**A Nanobody on SecA, One Substitution at a Time**

The target is preprotein translocase subunit SecA from Bacillales, in a sequence that may be just one domain of the protein.

Target sequence: MFAVHFYENKSIVLTQALRNIPSVDEDLKIKGRKGKVTRVEQIEENIFHVHVEFEKIVEKNLASAKDLSKKRRR

Starting nanobody: QVQLQESGGGLVQAGGSLRLSCAVSGIPSSKLVFYWYRQAPGKQRELVAIIDHIGDTVYADSAKGRFTISRDNTKNTVYLQMDNLKPEDTAVYYCNALYGGRHYWGQGTQVTVSS

Folding the sequences together gives this model.
Amino acid sequence: MFAVHFYENKSIVLTQALRNIPSVDEDLKIKGRKGKVTRVEQIEENIFHVHVEFEKIVEKNLASAKDLSKKRRR
Amino acid sequence: QVQLQESGGGLVQAGGSLRLSCAVSGIPSSKLVFYWYRQAPGKQRELVAIIDHIGDTVYADSAKGRFTISRDNTKNTVYLQMDNLKPEDTAVYYCNALYGGRHYWGQGTQVTVSS
Repeated sequence: MFAVHFYENKSIVLTQALRNIPSVDEDLKIKGRKGKVTRVEQIEENIFHVHVEFEKIVEKNLASAKDLSKKRRR
Repeated sequence: QVQLQESGGGLVQAGGSLRLSCAVSGIPSSKLVFYWYRQAPGKQRELVAIIDHIGDTVYADSAKGRFTISRDNTKNTVYLQMDNLKPEDTAVYYCNALYGGRHYWGQGTQVTVSS
């Protein structure tokens, strides 16, 4: 059994006891958020850091809202 | 910078209870992940319990049901409540904190459980 810290950037988002450590490129879901493992580090014999890249907000909606605002001014 | 000081160790009879404390200085404890480790003479250091900064906890099998890790960020202190102690729990107990990708260690506190 291993203790695993799941990281988003430099912040822990979950700490959990696991028998199997996630692999790089594995898809997972943490507290309702989908993500992909980008890096796995063993810190001690029984402690791992698992880095996860979570799904990002698409910037397209912000640009569309800005375009609508410009048209409204006319 | 980050400094840890354990206290609360001592001699206790089997079946008894003991509460270890780890006082933190140099940074608010709310930013830290805390670990308790122990090492008996001639044995490898082993993990006992973890509490992260968002409140998740993990226990080694040897500690489950008997030990409880907790934190009080208003006092910058982490605790290990140890109940139903056994002679096998005799060890030096170490507090450890993770901050900024580095682990900081306390000097340890001796726990001795007599039969």

Structures and binding outcomes alike are computed here, not measured, so experiments might tell a different story. Residues are numbered sequentially along each chain, not by an antibody scheme.

Design 1. The first substitution is V33→L, in CDR1 of the nanobody. Both side chains are greasy and uncharged; leucine is one carbon larger. The starting sequence has no placement on the target that the model trusts, so we cannot say what V33 touches. The new design is disfavored by the calculation, and the starting sequence remains the parent. L33 brings no reliable placement either, so the contacts offer no explanation. All we can say is that a little more grease at this position does not help on its own.

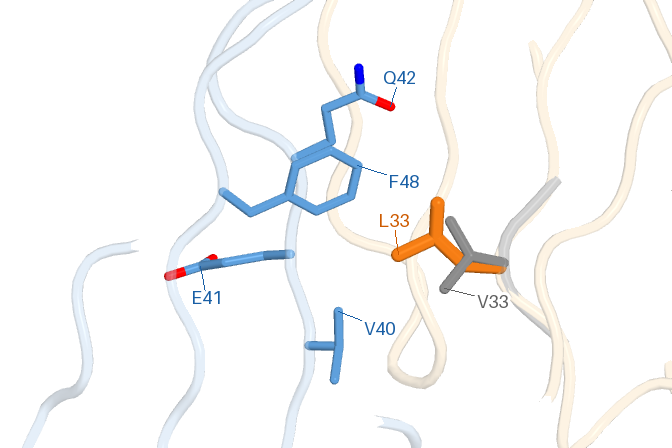
V33→L, with the old binder laid onto the new pose: old side chain gray, new one orange, and target residues V40, E41, Q42 and F48 in blue. Only one of the repeated predictions is pictured each time, with dashes for its possible hydrogen bonds; the text follows the consensus of the predictions, so the two can differ.

Design 2. Now we move to CDR3, with L98→F. This trades a flexible aliphatic side chain for a flat aromatic ring, larger but still hydrophobic. Again, the parent sequence gives no dependable view of what L98 touches. Computed binding goes down, and the parent stays as it is. With F98 the placement is still unreliable, so any reason would be guesswork. Keep the position in mind, though: this design tests only one kind of chemistry there, a bigger hydrophobic group.

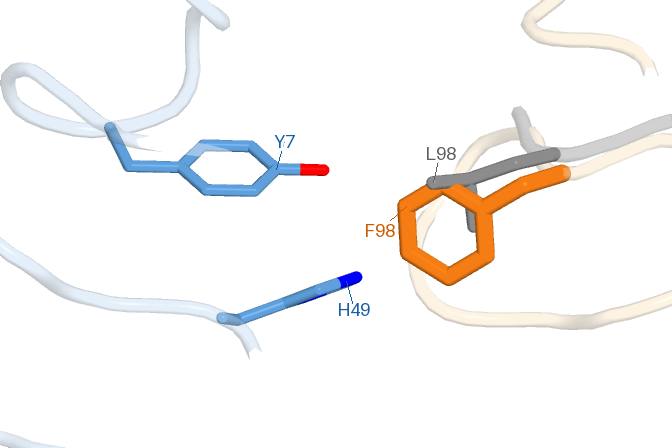
L98→F, showing target residues Y7 and H49.

Design 3. Back in CDR1, the substitution is Y35→I. Tyrosine has an aromatic ring and a polar hydroxyl; isoleucine has neither, though it is still hydrophobic. What Y35 does against the target cannot be read from the parent, which still lacks a trusted placement. The substitution is expected to hurt, and the parent is kept. I35 yields no clear placement, so we cannot point to a lost contact. A fair inference is that the ring, the hydroxyl or both matter here, since those are what isoleucine gives up.

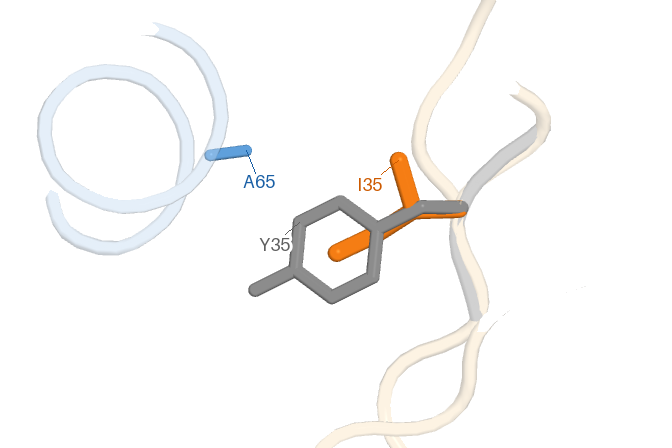
Y35→I, with the old binder laid onto the new pose and target residue A65 shown.

Design 4. In CDR2, D52→R reverses a charge: a short, negative side chain becomes a long, positive one. The contacts of D52 are, once more, not reliably known in this parent. The calculation disfavors the change, and the starting sequence is still the parent. R52 has no dependable placement to examine. One possible reason is electrostatic, because the target has lysines and arginines that would repel a new positive charge, but no modelled contact confirms that.

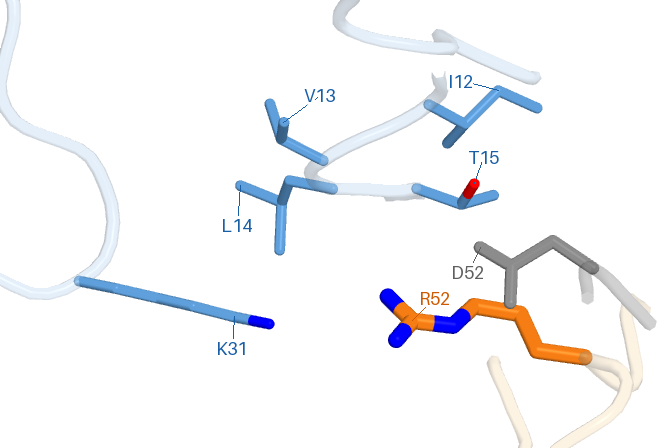
D52→R, showing target residues I12, V13, L14, T15 and K31.

Design 5. We return to position 98 in CDR3, this time with L98→R. A neutral, greasy side chain gives way to a long one with a positive charge. The contacts of L98 remain unknown. This one is favored by the calculation, a plain gain, and it becomes the new parent sequence. The model now offers a usable placement, in which R98 lightly brushes the target's I43 and H49. Those touches are too slight to account for much. A likelier reason is charge: the acidic residues E44 and E45 directly follow I43 in the target's sequence, and a positive side chain should suit that neighborhood better than leucine or phenylalanine.

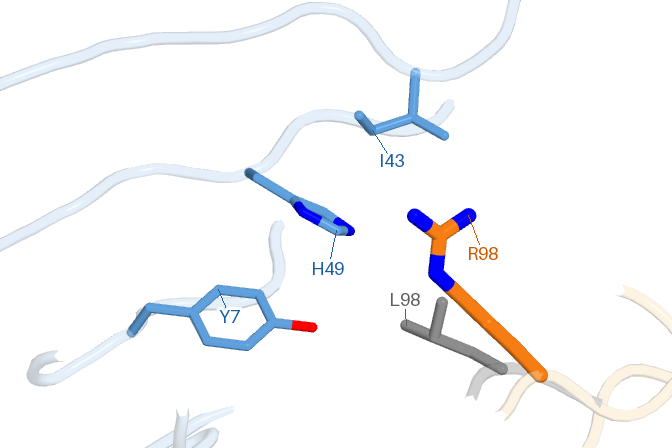
L98→R, showing target residues Y7, I43 and H49.

Design 6. Two positions further along CDR3 comes G100→L. Glycine has no side chain beyond a hydrogen; leucine adds a bulky hydrophobic one. In the parent, G100 makes no lasting contact with the target. Computed binding goes down by a large margin, and the parent with R98 is retained. The model also loses its trusted placement. Since G100 touches nothing, no broken contact explains the drop. Leucine does restrict the backbone more than glycine, which might disturb the loop, but that is only a possibility.

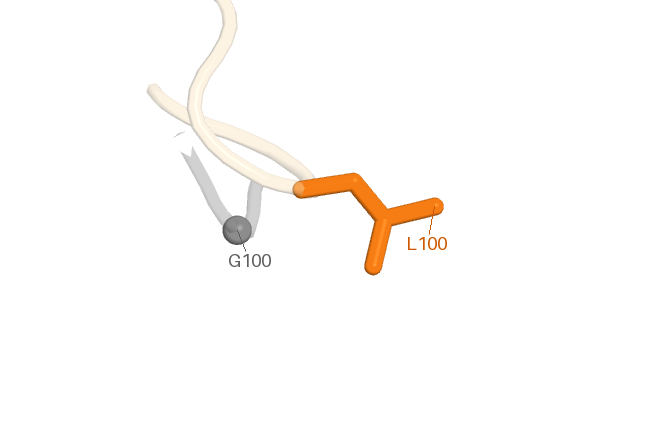
G100→L, with the variant laid onto the earlier design's pose; no target residue is close enough to be drawn.

Design 7. In CDR2, I54→L swaps two side chains with the same atoms, branched at different points. In the parent, I54 rests against V13 of the target. How much can so small a change matter? Here, a great deal: the substitution is strongly favored by the calculation, and this design becomes the parent. L54 keeps the contact with V13. The differences appear elsewhere: V58 now sits against the target's A3, and R98 forms a salt bridge with E44, while D52 gives up its contact with I12. The likely reason is shape, with leucine letting the nanobody settle slightly differently and bring those neighbors into play.

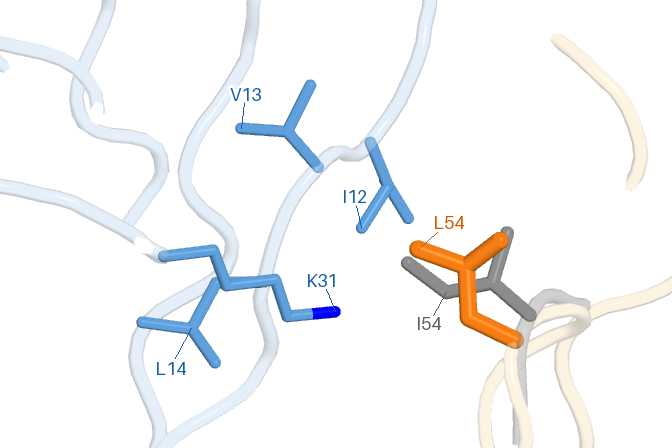
I54→L, showing target residues I12, V13, L14 and K31.

Design 8. G100→L is tried again, now on the parent that carries both R98 and L54. As before, G100 makes no lasting contact with the target. This time computed binding is essentially unchanged, and the parent sequence is kept. L100 does not reach the target in any lasting way either, which fits a neutral result. The lesson is about context: the same substitution is expected to hurt badly in one parent and to do almost nothing in another. The contacts do not show why the two differ.

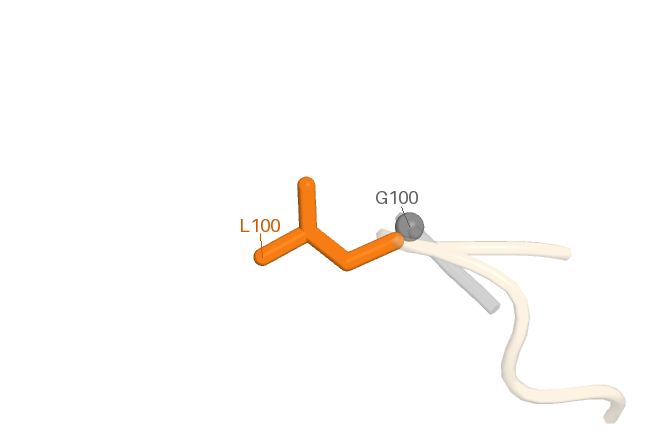
G100→L in the later parent; no target residue is close enough to be drawn.

Design 9. D52→M puts a neutral, flexible, hydrophobic side chain where CDR2 has a short acidic one. In this parent the role of D52 is visible: it hydrogen-bonds to T15 of the target and lies against it. The substitution is expected to hurt, and severely, so the parent does not change. With M52 the trusted placement disappears. The probable reason is polarity. T15 carries a hydroxyl, and aspartate can pair with it through a hydrogen bond, while methionine offers no comparable partner, whatever grease it adds.

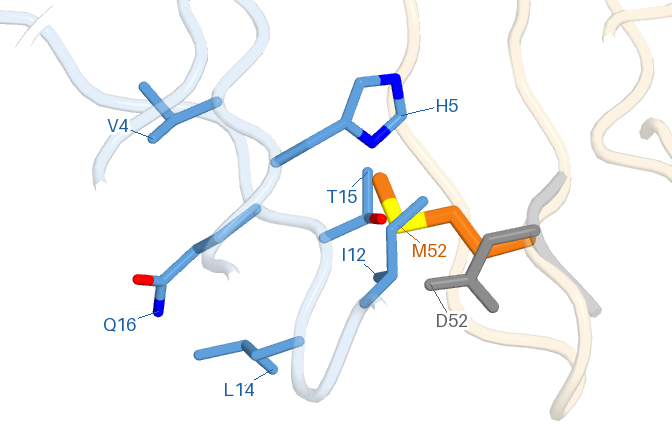
D52→M, with the variant laid onto the earlier design's pose and target residues V4, H5, I12, L14, T15 and Q16 shown.

Design 10. V58→I, also in CDR2, adds a single carbon to a hydrophobic side chain. V58 is a busy residue in the parent, nestling against A3, T15, Q16 and A17 of the target. Would slightly more grease strengthen that? The calculation says no: it strongly disfavors the design, and the parent is kept. I58 comes with no placement the model trusts. The simplest inference is size: a residue already in contact with four neighbors may have no room for another carbon.

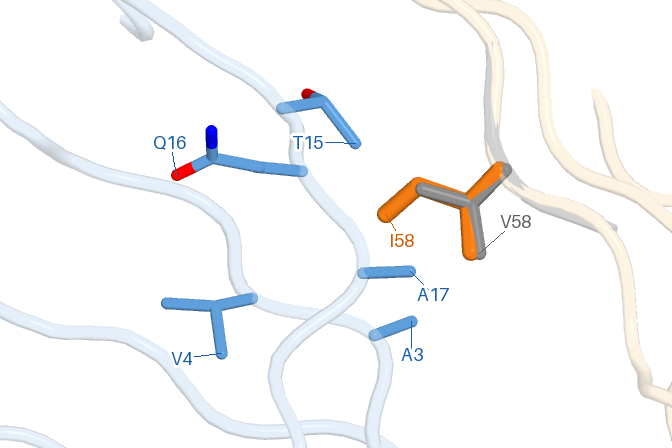
V58→I, with the variant laid onto the earlier design's pose and target residues A3, V4, T15, Q16 and A17 shown.

Design 11. Next is H53→P, again in CDR2. Histidine's aromatic ring is replaced by proline's smaller, rigid one, which also ties down the backbone. In the parent, H53 lies against the target's I12. Computed binding goes down, a plain loss rather than a drastic one, and the parent stays. P53 only grazes I12. D52 picks up a contact with I12, but V58 loses its hold on A3. Proline's smaller surface is a reasonable explanation for the weaker touch, and the neighboring gain evidently does not make up the difference.

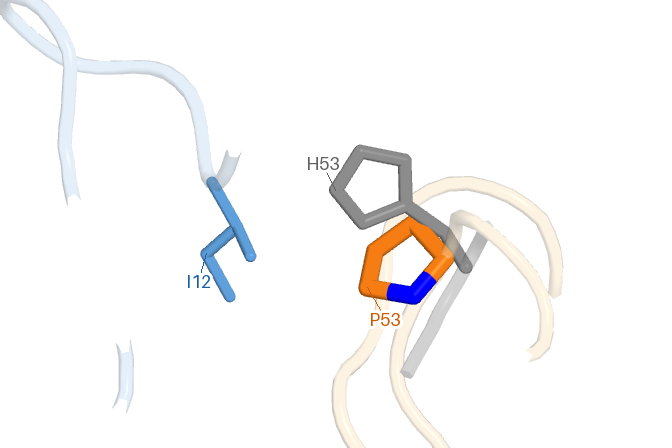
H53→P, showing target residue I12.

Design 12. In CDR3, G101→T gives a bare glycine a small, polar, branched side chain. G101 has no lasting contact with the target in the parent. Even so, the design is disfavored by the calculation, and heavily; the parent remains. The trusted placement goes too. The contacts cannot explain this, as none were there to lose. Threonine does allow the backbone less freedom than glycine, so the loop may no longer adopt the shape the parent uses, though that is an inference.

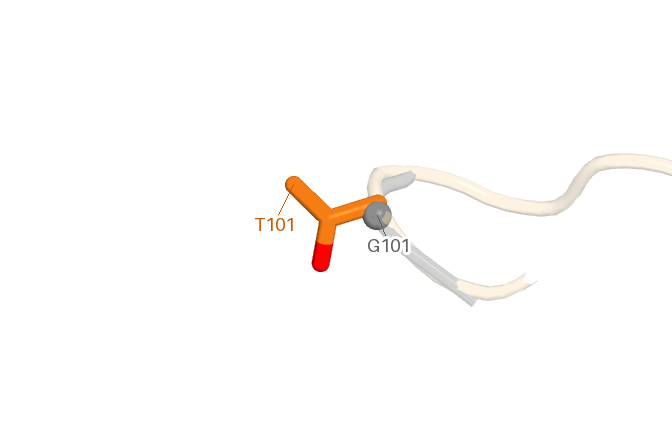
G101→T, with the variant laid onto the earlier design's pose; no target residue is close enough to be drawn.

Design 13. Position 35 in CDR1 comes up again, with Y35→D. A large aromatic side chain becomes a small, negatively charged one. Now we can see what the tyrosine does: it hydrogen-bonds to H5 of the target and lies against both H5 and I47. Computed binding falls sharply, and the parent is unchanged. D35 has no dependable placement. The likely reason is the missing ring, which covers H5 and I47; aspartate is polar but too small to do the same. That also fits the poor result for isoleucine, which is greasy but has neither the ring nor the hydroxyl.

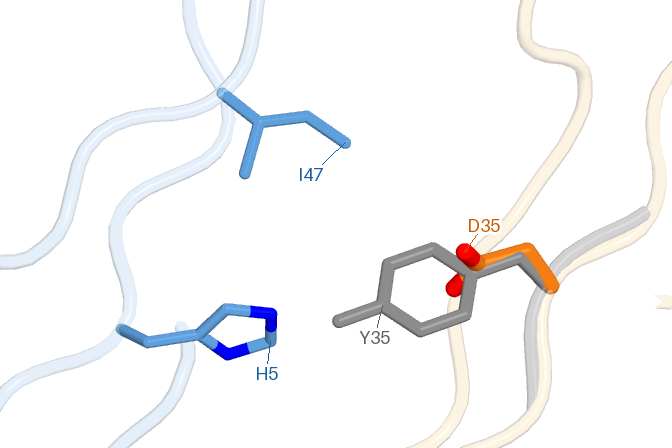
Y35→D, with the variant laid onto the earlier design's pose and target residues H5 and I47 shown.

Design 14. R102→T, in CDR3, replaces a long, positive side chain with a short, neutral one. R102 makes no lasting contact with the target, so it might look dispensable. The calculation disagrees and predicts a large loss, leaving the parent in place. T102 touches nothing lasting either. What changes is nearby: R98 loses its salt bridge with E44. That may be part of the reason, but the contacts do not show how residue 102 supports the bridge. A residue can matter without touching the target itself.

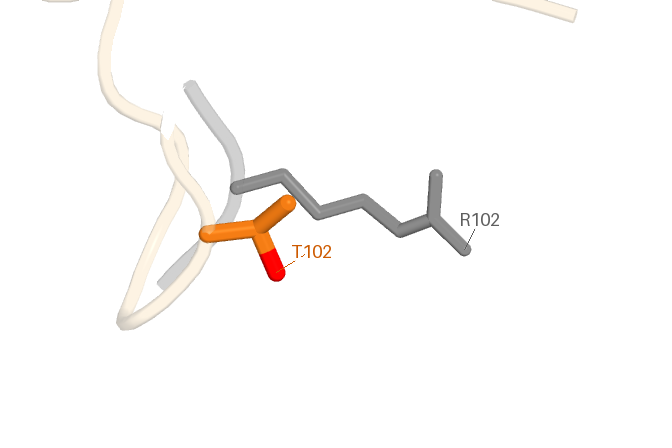
R102→T; no target residue is close enough to be drawn.

Design 15. V58→A returns to the crowded CDR2 position, this time trimming the side chain. In the parent, V58 reaches A3, T15, Q16 and A17. The smaller residue is expected to hurt, again by a wide margin, and the parent is kept. A58 holds on to T15 and Q16 only, and the whole nanobody shifts. Y35, L47 and I50 move against A3, but Y37 loses its hydrogen bond to E44, L47 leaves I47, and L54 leaves V13. Alanine probably fills too little space to hold the original arrangement. Alongside the isoleucine result, this suggests that valine's size suits the site.

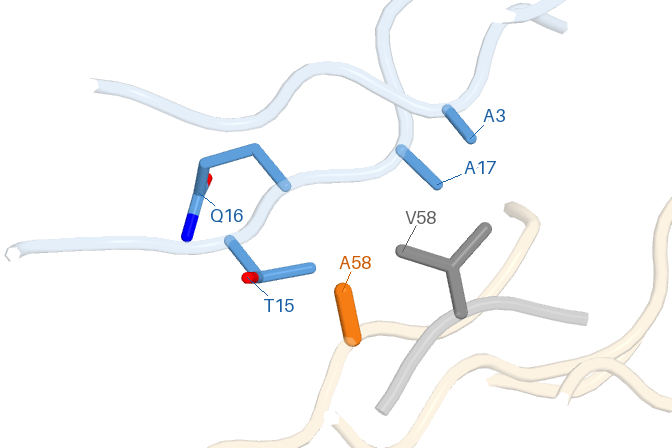
V58→A, showing target residues A3, T15, Q16 and A17.

Design 16. D52→G removes the side chain at position 52 altogether. The parent's D52, as we have seen, hydrogen-bonds to T15 and lies against it. The calculation strongly disfavors the glycine, so the parent stays. No trusted placement remains. The inference matches the methionine case: without the acid group, nothing at this position can make the side-chain hydrogen bond to T15. Glycine also loosens the loop, which may add to the cost.

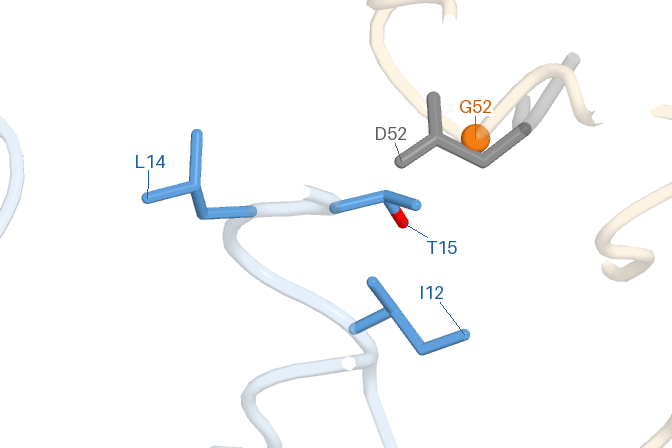
D52→G, showing target residues I12, L14 and T15.

Design 17. I50→V, in CDR2, takes one carbon away from a hydrophobic side chain. I50 makes only light contact with the target, at A3, H5, T15 and I47. Computed binding goes down, plainly but not drastically, and the parent is retained. V50 still brushes A3, H5 and T15 but no longer reaches I47, as its smaller size would suggest. The salt bridge between D56 and the target's K31 is also lost. The contacts do not reveal how the two changes are linked.

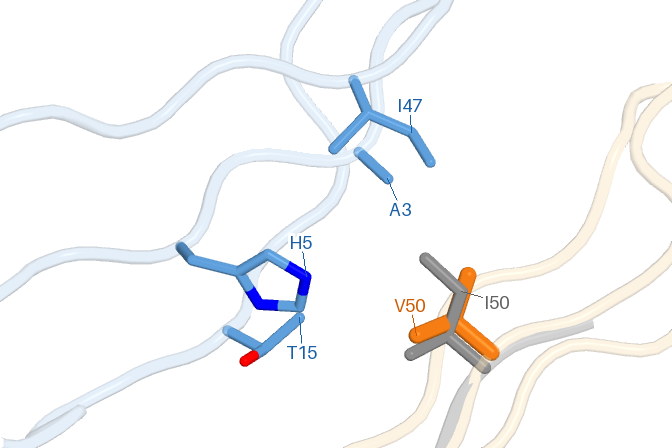
I50→V, showing target residues A3, H5, T15 and I47.

Design 18. D56→G strips another acidic side chain from CDR2. In the parent, D56 does several jobs: its side chain hydrogen-bonds to the backbone of T15, it lies against that residue, and it forms a salt bridge with K31. The substitution is expected to hurt badly, and the parent sequence stands. The model no longer finds a placement it trusts. The likely reason is direct: glycine has no charge to offer K31 and no side chain to bond with T15.

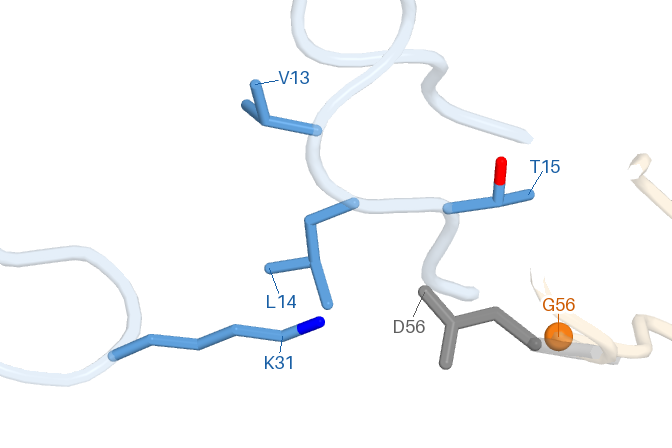
D56→G, showing target residues V13, L14, T15 and K31.

The best design is therefore the parent of these last comparisons: the starting nanobody with L98→R and I54→L. The calculation favors it strongly over the starting sequence, and its modelled interface is a confident one.

Final design: QVQLQESGGGLVQAGGSLRLSCAVSGIPSSKLVFYWYRQAPGKQRELVAIIDHLGDTVYADSAKGRFTISRDNTKNTVYLQMDNLKPEDTAVYYCNARYGGRHYWGQGTQVTVSS

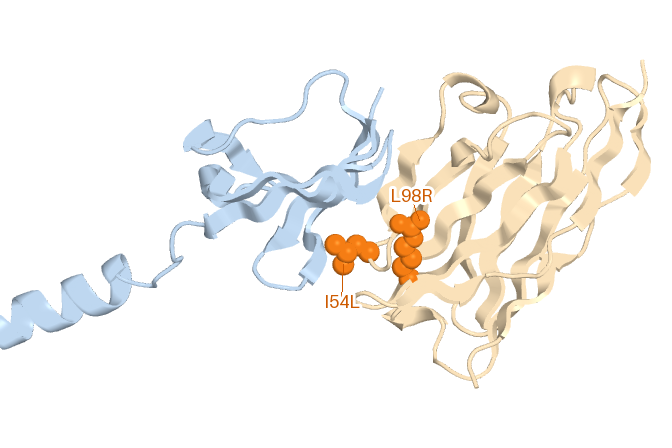
The whole final complex, with the target pale blue, the binder pale orange, and the side chains that differ from the start as orange spheres.

So what does this target seem to want from a binder? The predictions favor a CDR2 that combines acid and grease. Positions 52 and 56 call for aspartate, to bond with T15 and, from 56, to pair with K31. Arginine, methionine and glycine all do worse at 52, as does glycine at 56. Position 58 favors valine, since both a larger and a smaller side chain are predicted to cost a lot. Position 54 favors leucine over isoleucine against V13, position 53 favors histidine over proline against I12, and position 50 favors isoleucine over valine.

Around that core, position 35 calls for tyrosine, which covers H5 and I47 and bonds to H5; neither a plain greasy residue nor a small acid replaces it. Position 98 favors a positive charge facing E44, where leucine and phenylalanine fare worse. In the framework, Y37 bonds to E44 and L47 lies against I47, though neither was substituted, so their importance is untested.

The predictions also advise care with CDR3 residues that never touch the target. Changing G101 or R102 is expected to be costly, while G100→L depends on the parent around it. Before altering a residue that seems idle, ask what it may be doing for its neighbors.